User: Which surface does the binder cover on this HigA2-like helix-turn-helix domain-containing protein from Glomeromycetes?

Target: MEKVIKRMTRPGYRRINQGLLPNATTEEKLKYQLCQNISRHTRENNLAEKELGKKLGIDQVKVEYILFAHINKLILGELVAYVDNLHIPLEIKISSQDGRPETTPHRTH

Starting binder: SKKVVEEIAKKILKLLAEVENEVLEMIKKGKASRERVFNLVMSKAKEFESFLKSKGVSKEDANELADELMFQLFAIASELLSQ

Structure prediction before any mutation:
Amino acid sequence: MEKVIKRMTRPGYRRINQGLLPNATTEEKLKYQLCQNISRHTRENNLAEKELGKKLGIDQVKVEYILFAHINKLILGELVAYVDNLHIPLEIKISSQDGRPETTPHRTH
Amino acid sequence: SKKVVEEIAKKILKLLAEVENEVLEMIKKGKASRERVFNLVMSKAKEFESFLKSKGVSKEDANELADELMFQLFAIASELLSQ
């Protein structure tokens, strides 16, 4: 929605998350998205911070890393496990098409 | 739709400012705690979702906006508490 409302009404605002930068790796992008899924689940189910930690079997420091999207402090595999443990419906799409130009030209008139 | 985008932008800026001010007030009064900050941020995120619904924003768009707002609100609170 209008480029996430002009990246949440920049400028002078807080640093853009590493998972949202143009040069973010696939891993960084995925970590950010999984943090979003977990945080949304927490909000939608009215979980207290301690309840989230108990459900995931993790301490409050790790819970904060998730809720603050400190993706450099998190491992992709553990985030996938947390999403599974919370039974969050997750769809991952992998494209085999890379957008390479066709050798046969398209004509448009 | 540009009017709706502008209204959402104003609401985002308002909520960001409210969290900053309310956390600073908690600190000033010696009442800042992890639980109070968490409850504040969650309350503001829920307020924002209700606002988006009232503006006819789709569920998908509202989720994305509320998720990013929540991270920004936590970032503000964390920065203030670390001072």

Expert: Its three helices cover the target's N-terminal segment, a helical face running from Y32 to E44, and the region around L67 and F68. All structures and binding changes here are computed predictions, with none measured in the lab.

User: The first design changes binder L to Q at position 16, in helix 1, where leucine rests on target Y13. What happens?

Expert: Predicted binding is improved, making this the parent, the design that further substitutions build on. Glutamine lies against target R10, and binder Q72 gains contact with target M8. A polar side chain probably suits the charged neighbour.

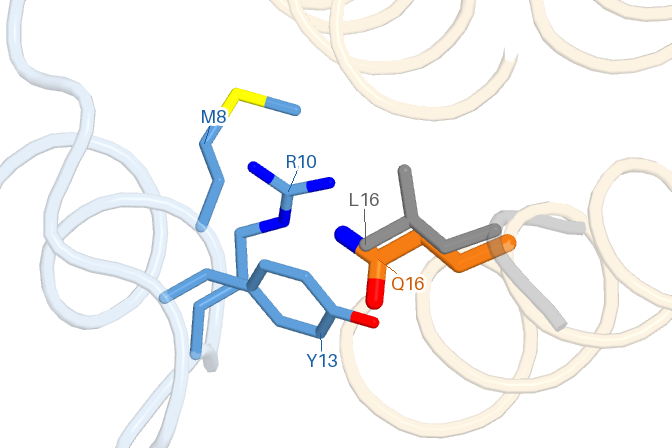
L to Q at position 16 near target M8, R10 and Y13, with the old side chain gray, the new one orange and target residues blue. These views use one predicted model apiece and draw its polar contacts as dashes; the text goes by what most predictions agree on, which may be fewer bonds.

User: What about I to F at position 8, which touches target I5?

Expert: The modelled interaction gets much weaker, and the parent stays. No reliable binding arrangement emerges; the ring may be too bulky here.

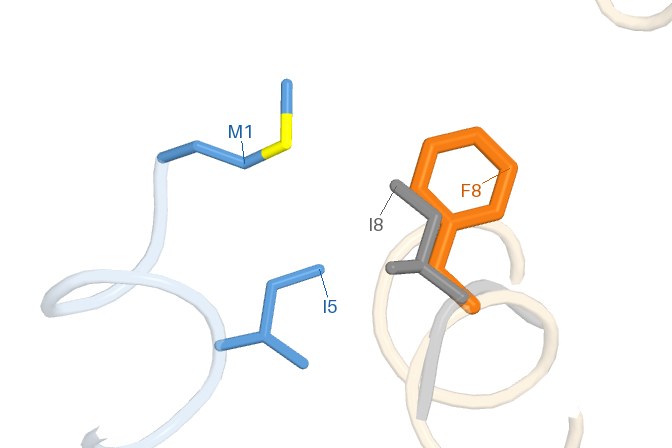
I to F at position 8, with target M1 and I5.

User: And N to V at position 63, in helix 3 against target R40?

Expert: That is predicted to be damaging and is dropped. Valine still touches R40, but binder R34 loses contact with target E49. A hydrocarbon side chain probably makes a poor partner for arginine's charge.

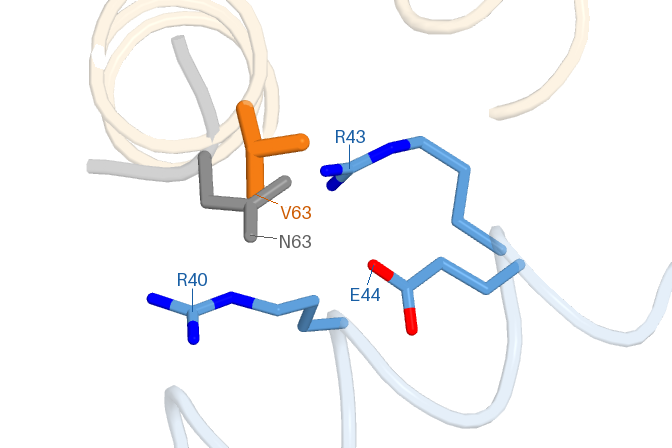
N to V at position 63, with target R40, R43 and E44.

User: Next come F to Y at position 38, N to D at 63 and A to E at 75. F38, in helix 2, touches target T42, A48, E49 and L67; N63 meets target R40; A75 has no steady partner.

Expert: Predicted binding is improved, and all three carry forward. Tyrosine keeps most ring contacts and hydrogen-bonds to the backbone of target L47. Aspartate forms a salt bridge with R40, despite target E44 nearby, while glutamate grazes target R15. Binder R34 also bridges to target E49. The added polar pairings may help, but no substitution can be credited alone.

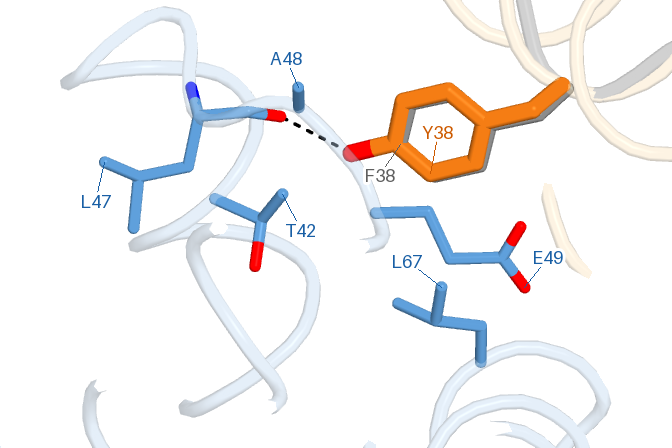
F to Y at position 38, with target T42, L47, A48, E49 and L67.

User: How does M to Q at position 70 fare? Methionine lies against target S39 and R43.

Expert: The modelled interaction gets stronger, giving a new parent. Glutamine hydrogen-bonds to both, and binder E75 gains a hydrogen bond to target H70. An amide likely matches this polar patch better.

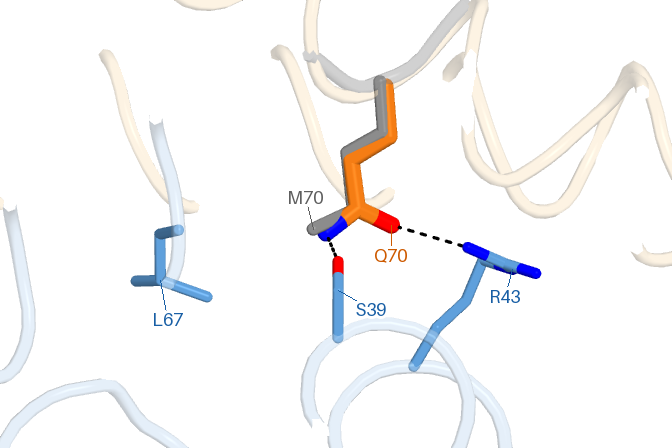
M to Q at position 70, with target S39, R43 and L67.

User: Now take E to K at position 20, R to E at 34 and E to L at 68. The old residues form salt bridges: E20 with target R10, R34 with target E49 and E64, and E68 with target R7.

Expert: Predicted binding is sharply reduced, so none is kept. K20 has no steady partner, L68 touches only target M8, and E34 faces two like charges, though it hydrogen-bonds to target Q60. Lost charge pairing is the likely cause, with each substitution's share unknown.

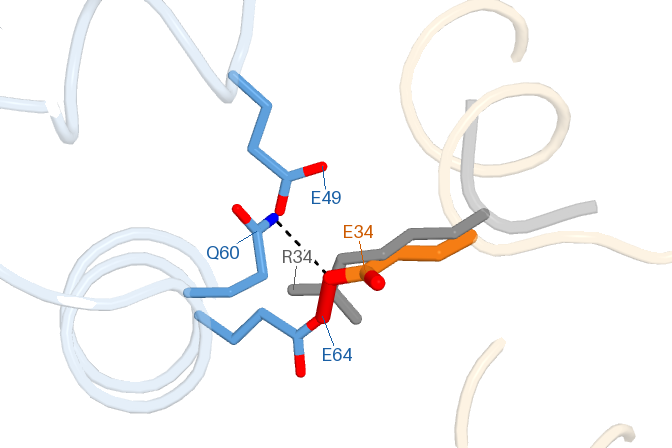
R to E at position 34, with target E49, Q60 and E64.

User: What of E to K at position 6, which has no steady target contact?

Expert: Predicted binding is essentially unchanged, and the parent stands. Lysine finds no partner either, which probably explains why reversing this charge matters little.

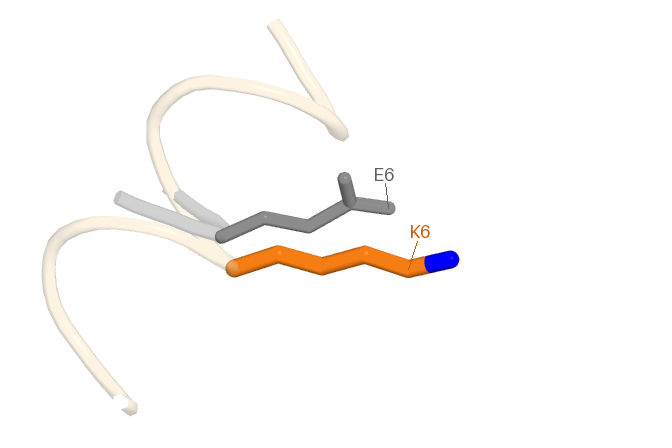
E to K at position 6, with no target residue close enough to draw.

User: And I to V at position 8, where isoleucine currently touches target M1 and I5?

Expert: It is predicted to be tolerated, though it is not adopted. Valine loses M1 but keeps I5, suggesting that a compact branched side chain is enough.

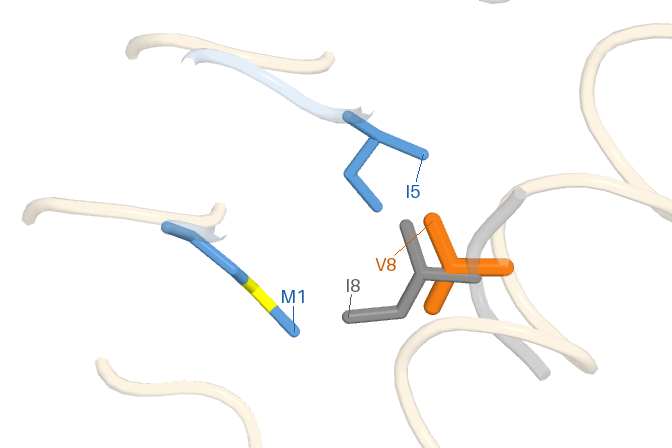
I to V at position 8, with target M1 and I5.

User: Consider E to R at position 49 with D to E at 63. Binder E49 bridges to target R43 and D63 to target R40, both near target E44.

Expert: The modelled interaction gets far weaker, and the pair is discarded. R49 has no steady contact, and E63 touches R40 without a salt bridge. Binder K59 also loses its bridge to E44. Disrupting this charge network probably accounts for the drop.

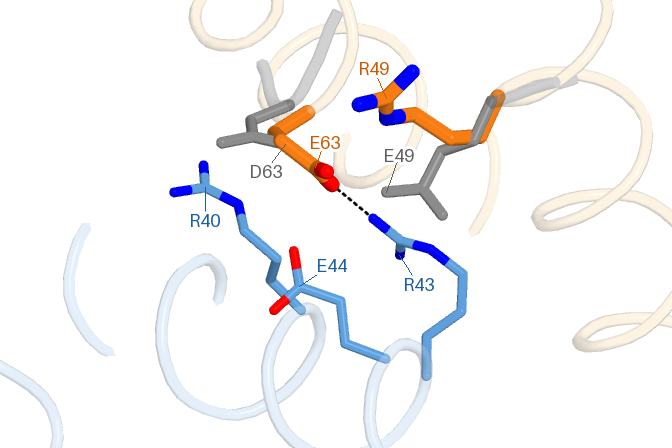
E to R at position 49 and D to E at 63, with target R40, R43 and E44.

User: What about V to I at position 5 with L to V at 80? V5 touches target E2, while L80 has no steady partner.

Expert: Together they are predicted to be advantageous, and both enter the parent. Isoleucine still touches E2, V80 remains unpartnered, and binder Q70 loses its hydrogen bond to target S39. These contacts don't explain the gain.

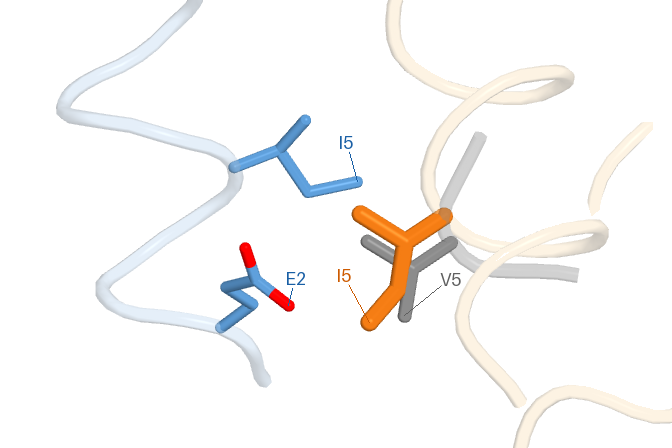
V to I at position 5, with target E2 and I5.

User: Then A to V at position 66 with E to D at 75? A66 brushes target R43; E75 rests on target F68 and hydrogen-bonds to target H70.

Expert: Predicted binding is reduced, so the parent remains. Valine presses on R43, and the shorter aspartate trades its old contacts for a salt bridge with target R15. Binder E49 and E79 lose their bridges to target R43 and R14, perhaps outweighing the new one.

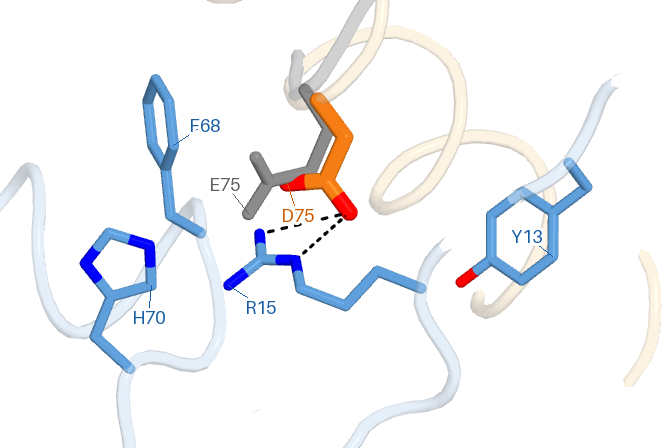
E to D at position 75, with target Y13, R15, F68 and H70.

User: Next are I to L at position 8, D to R at 67 and E to N at 68. I8 touches target M1 and I5, D67 bridges to target R40 and R43, and E68 bridges to target R7.

Expert: The combination is predicted to be severely damaging and is set aside. The binder has no dependable placement, so new contacts can't be read. Putting arginine opposite two arginines is a plausible cause, but is not isolated.

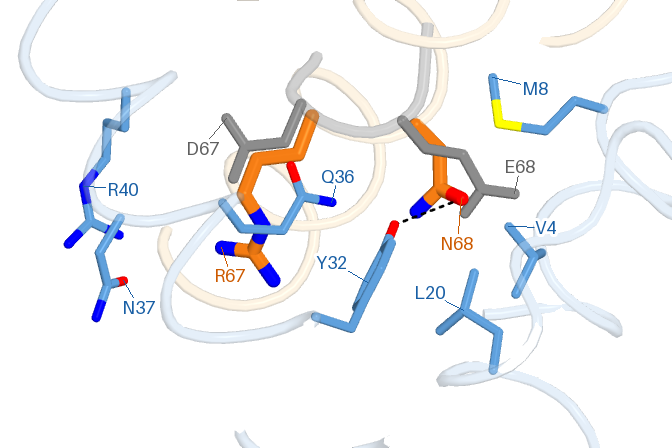
D to R at position 67 and E to N at 68, with target V4, M8, L20, Y32, Q36, N37 and R40.

User: How about I to V at position 8, E to S at 75 and E to D at 79? I8 meets target M1 and I5, E75 meets target F68 and H70, and E79 bridges to target R14.

Expert: The modelled interaction stays about as strong, and the parent is retained. Valine keeps I5, serine skims R14 and F68, and aspartate preserves the R14 bridge. The hydrogen bond to H70 appears dispensable in this combination.

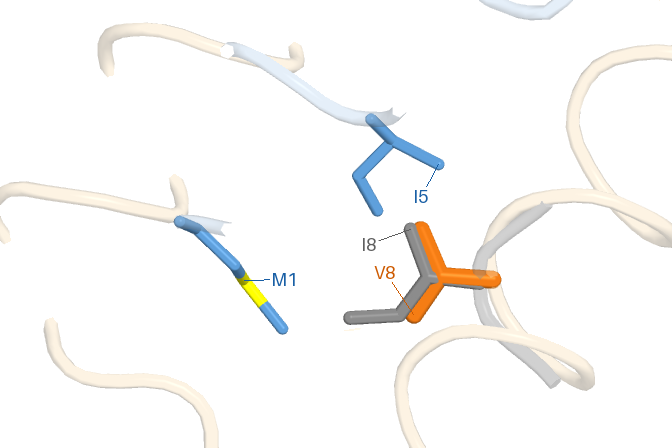
I to V at position 8, with target M1 and I5.

User: And L to E at position 69, which sits against target M8?

Expert: Predicted binding hardly moves, so leucine stays. Glutamate still touches M8, perhaps through its methylene groups. Binder Q72 loses that contact, while binder E68 gains a hydrogen bond to target Y13.

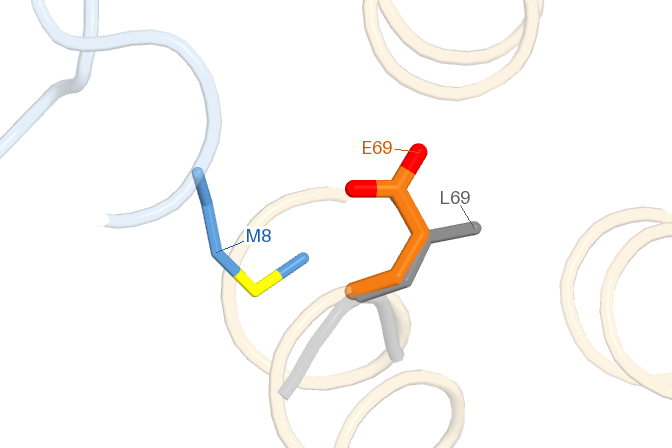
L to E at position 69, with target M8.

User: What happens with I to H at position 5, L to N at 13 and R to L at 34? Binder I5 touches target E2, L13 touches target T9, and R34 engages target E49, Q60 and E64.

Expert: Predicted binding is greatly reduced, and all three are dropped. Histidine and asparagine hydrogen-bond to E2 and T9 respectively, but leucine only grazes arginine's former partners. Losing its salt bridges and hydrogen bonds may dominate, though the other substitutions could contribute.

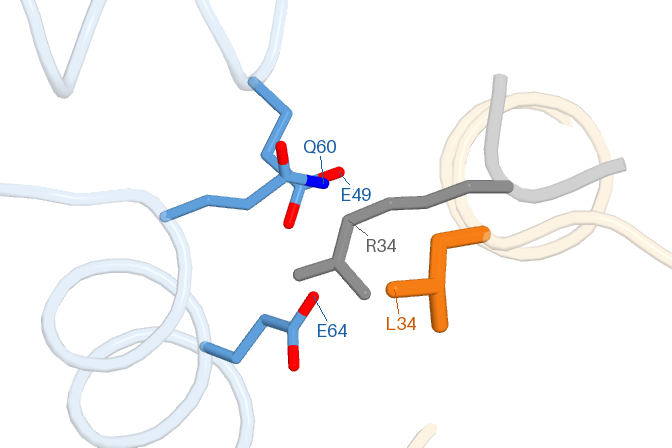
R to L at position 34, with target E49, Q60 and E64.

User: And F to Y at position 71? This ring nestles among target Y32, C35, Q36, S39, L67, F68 and A69.

Expert: The modelled interaction gets weaker, so phenylalanine remains. Tyrosine keeps those neighbours and adds hydrogen bonds to S39 and the backbone of C35 and Q36. The contacts alone don't explain the loss; burying a hydroxyl may cost more than those bonds repay.

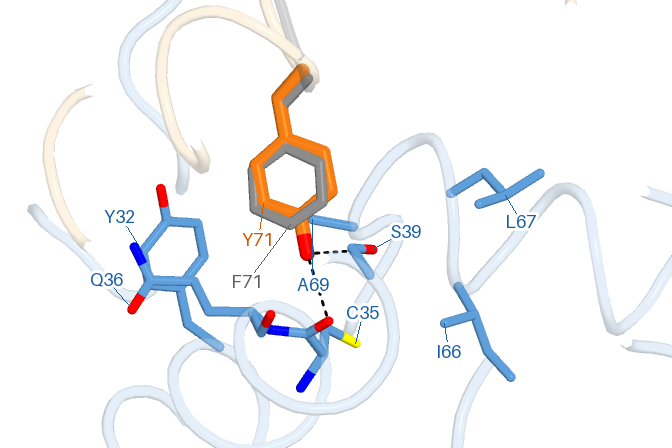
F to Y at position 71, with target Y32, C35, Q36, S39, I66, L67 and A69.

User: Which design is best overall?

Expert: The one carrying I5, Q16, Y38, D63, Q70, E75 and V80. Its predicted binding is far better than the start's, with a confidently modelled interface.

Final binder: SKKVIEEIAKKILKLQAEVENEVLEMIKKGKASRERVYNLVMSKAKEFESFLKSKGVSKEDADELADELQFQLFEIASEVLSQ

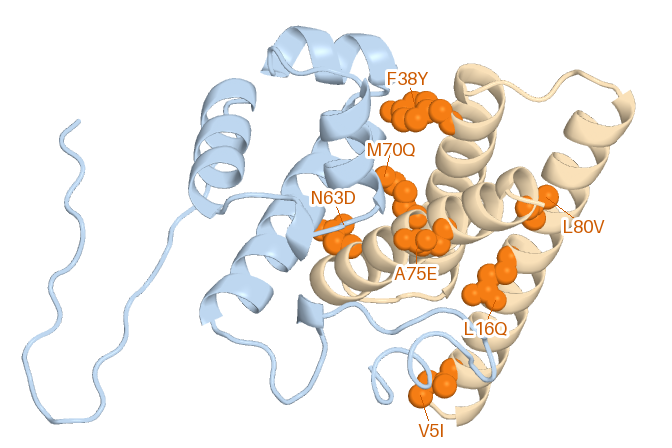
The final complex, with the target pale blue, the binder pale orange and side chains that differ from the start as orange spheres.

User: What does this target want from a binder?

Expert: The predictions favor a nonpolar centre bordered by matched charges. Binder F71 occupies the central site, while F74 and Y38 cover target L67. Compact isoleucine or valine at binder position 8 suits target I5, and glutamine is favored at 16 and 70, the latter beside target R43.

Judging from contacts and combined substitutions, they also favor binder acids E49, D63 and D67 facing target R40 and R43, E68 facing target R7, and an acid at 79 facing target R14. Binder R34 complements target E49 and E64. Positions 6 and 69 appear more permissive.

The predictions argue against phenylalanine at binder position 8, valine at 63, tyrosine at 71, and combinations that strip or reverse the paired charges.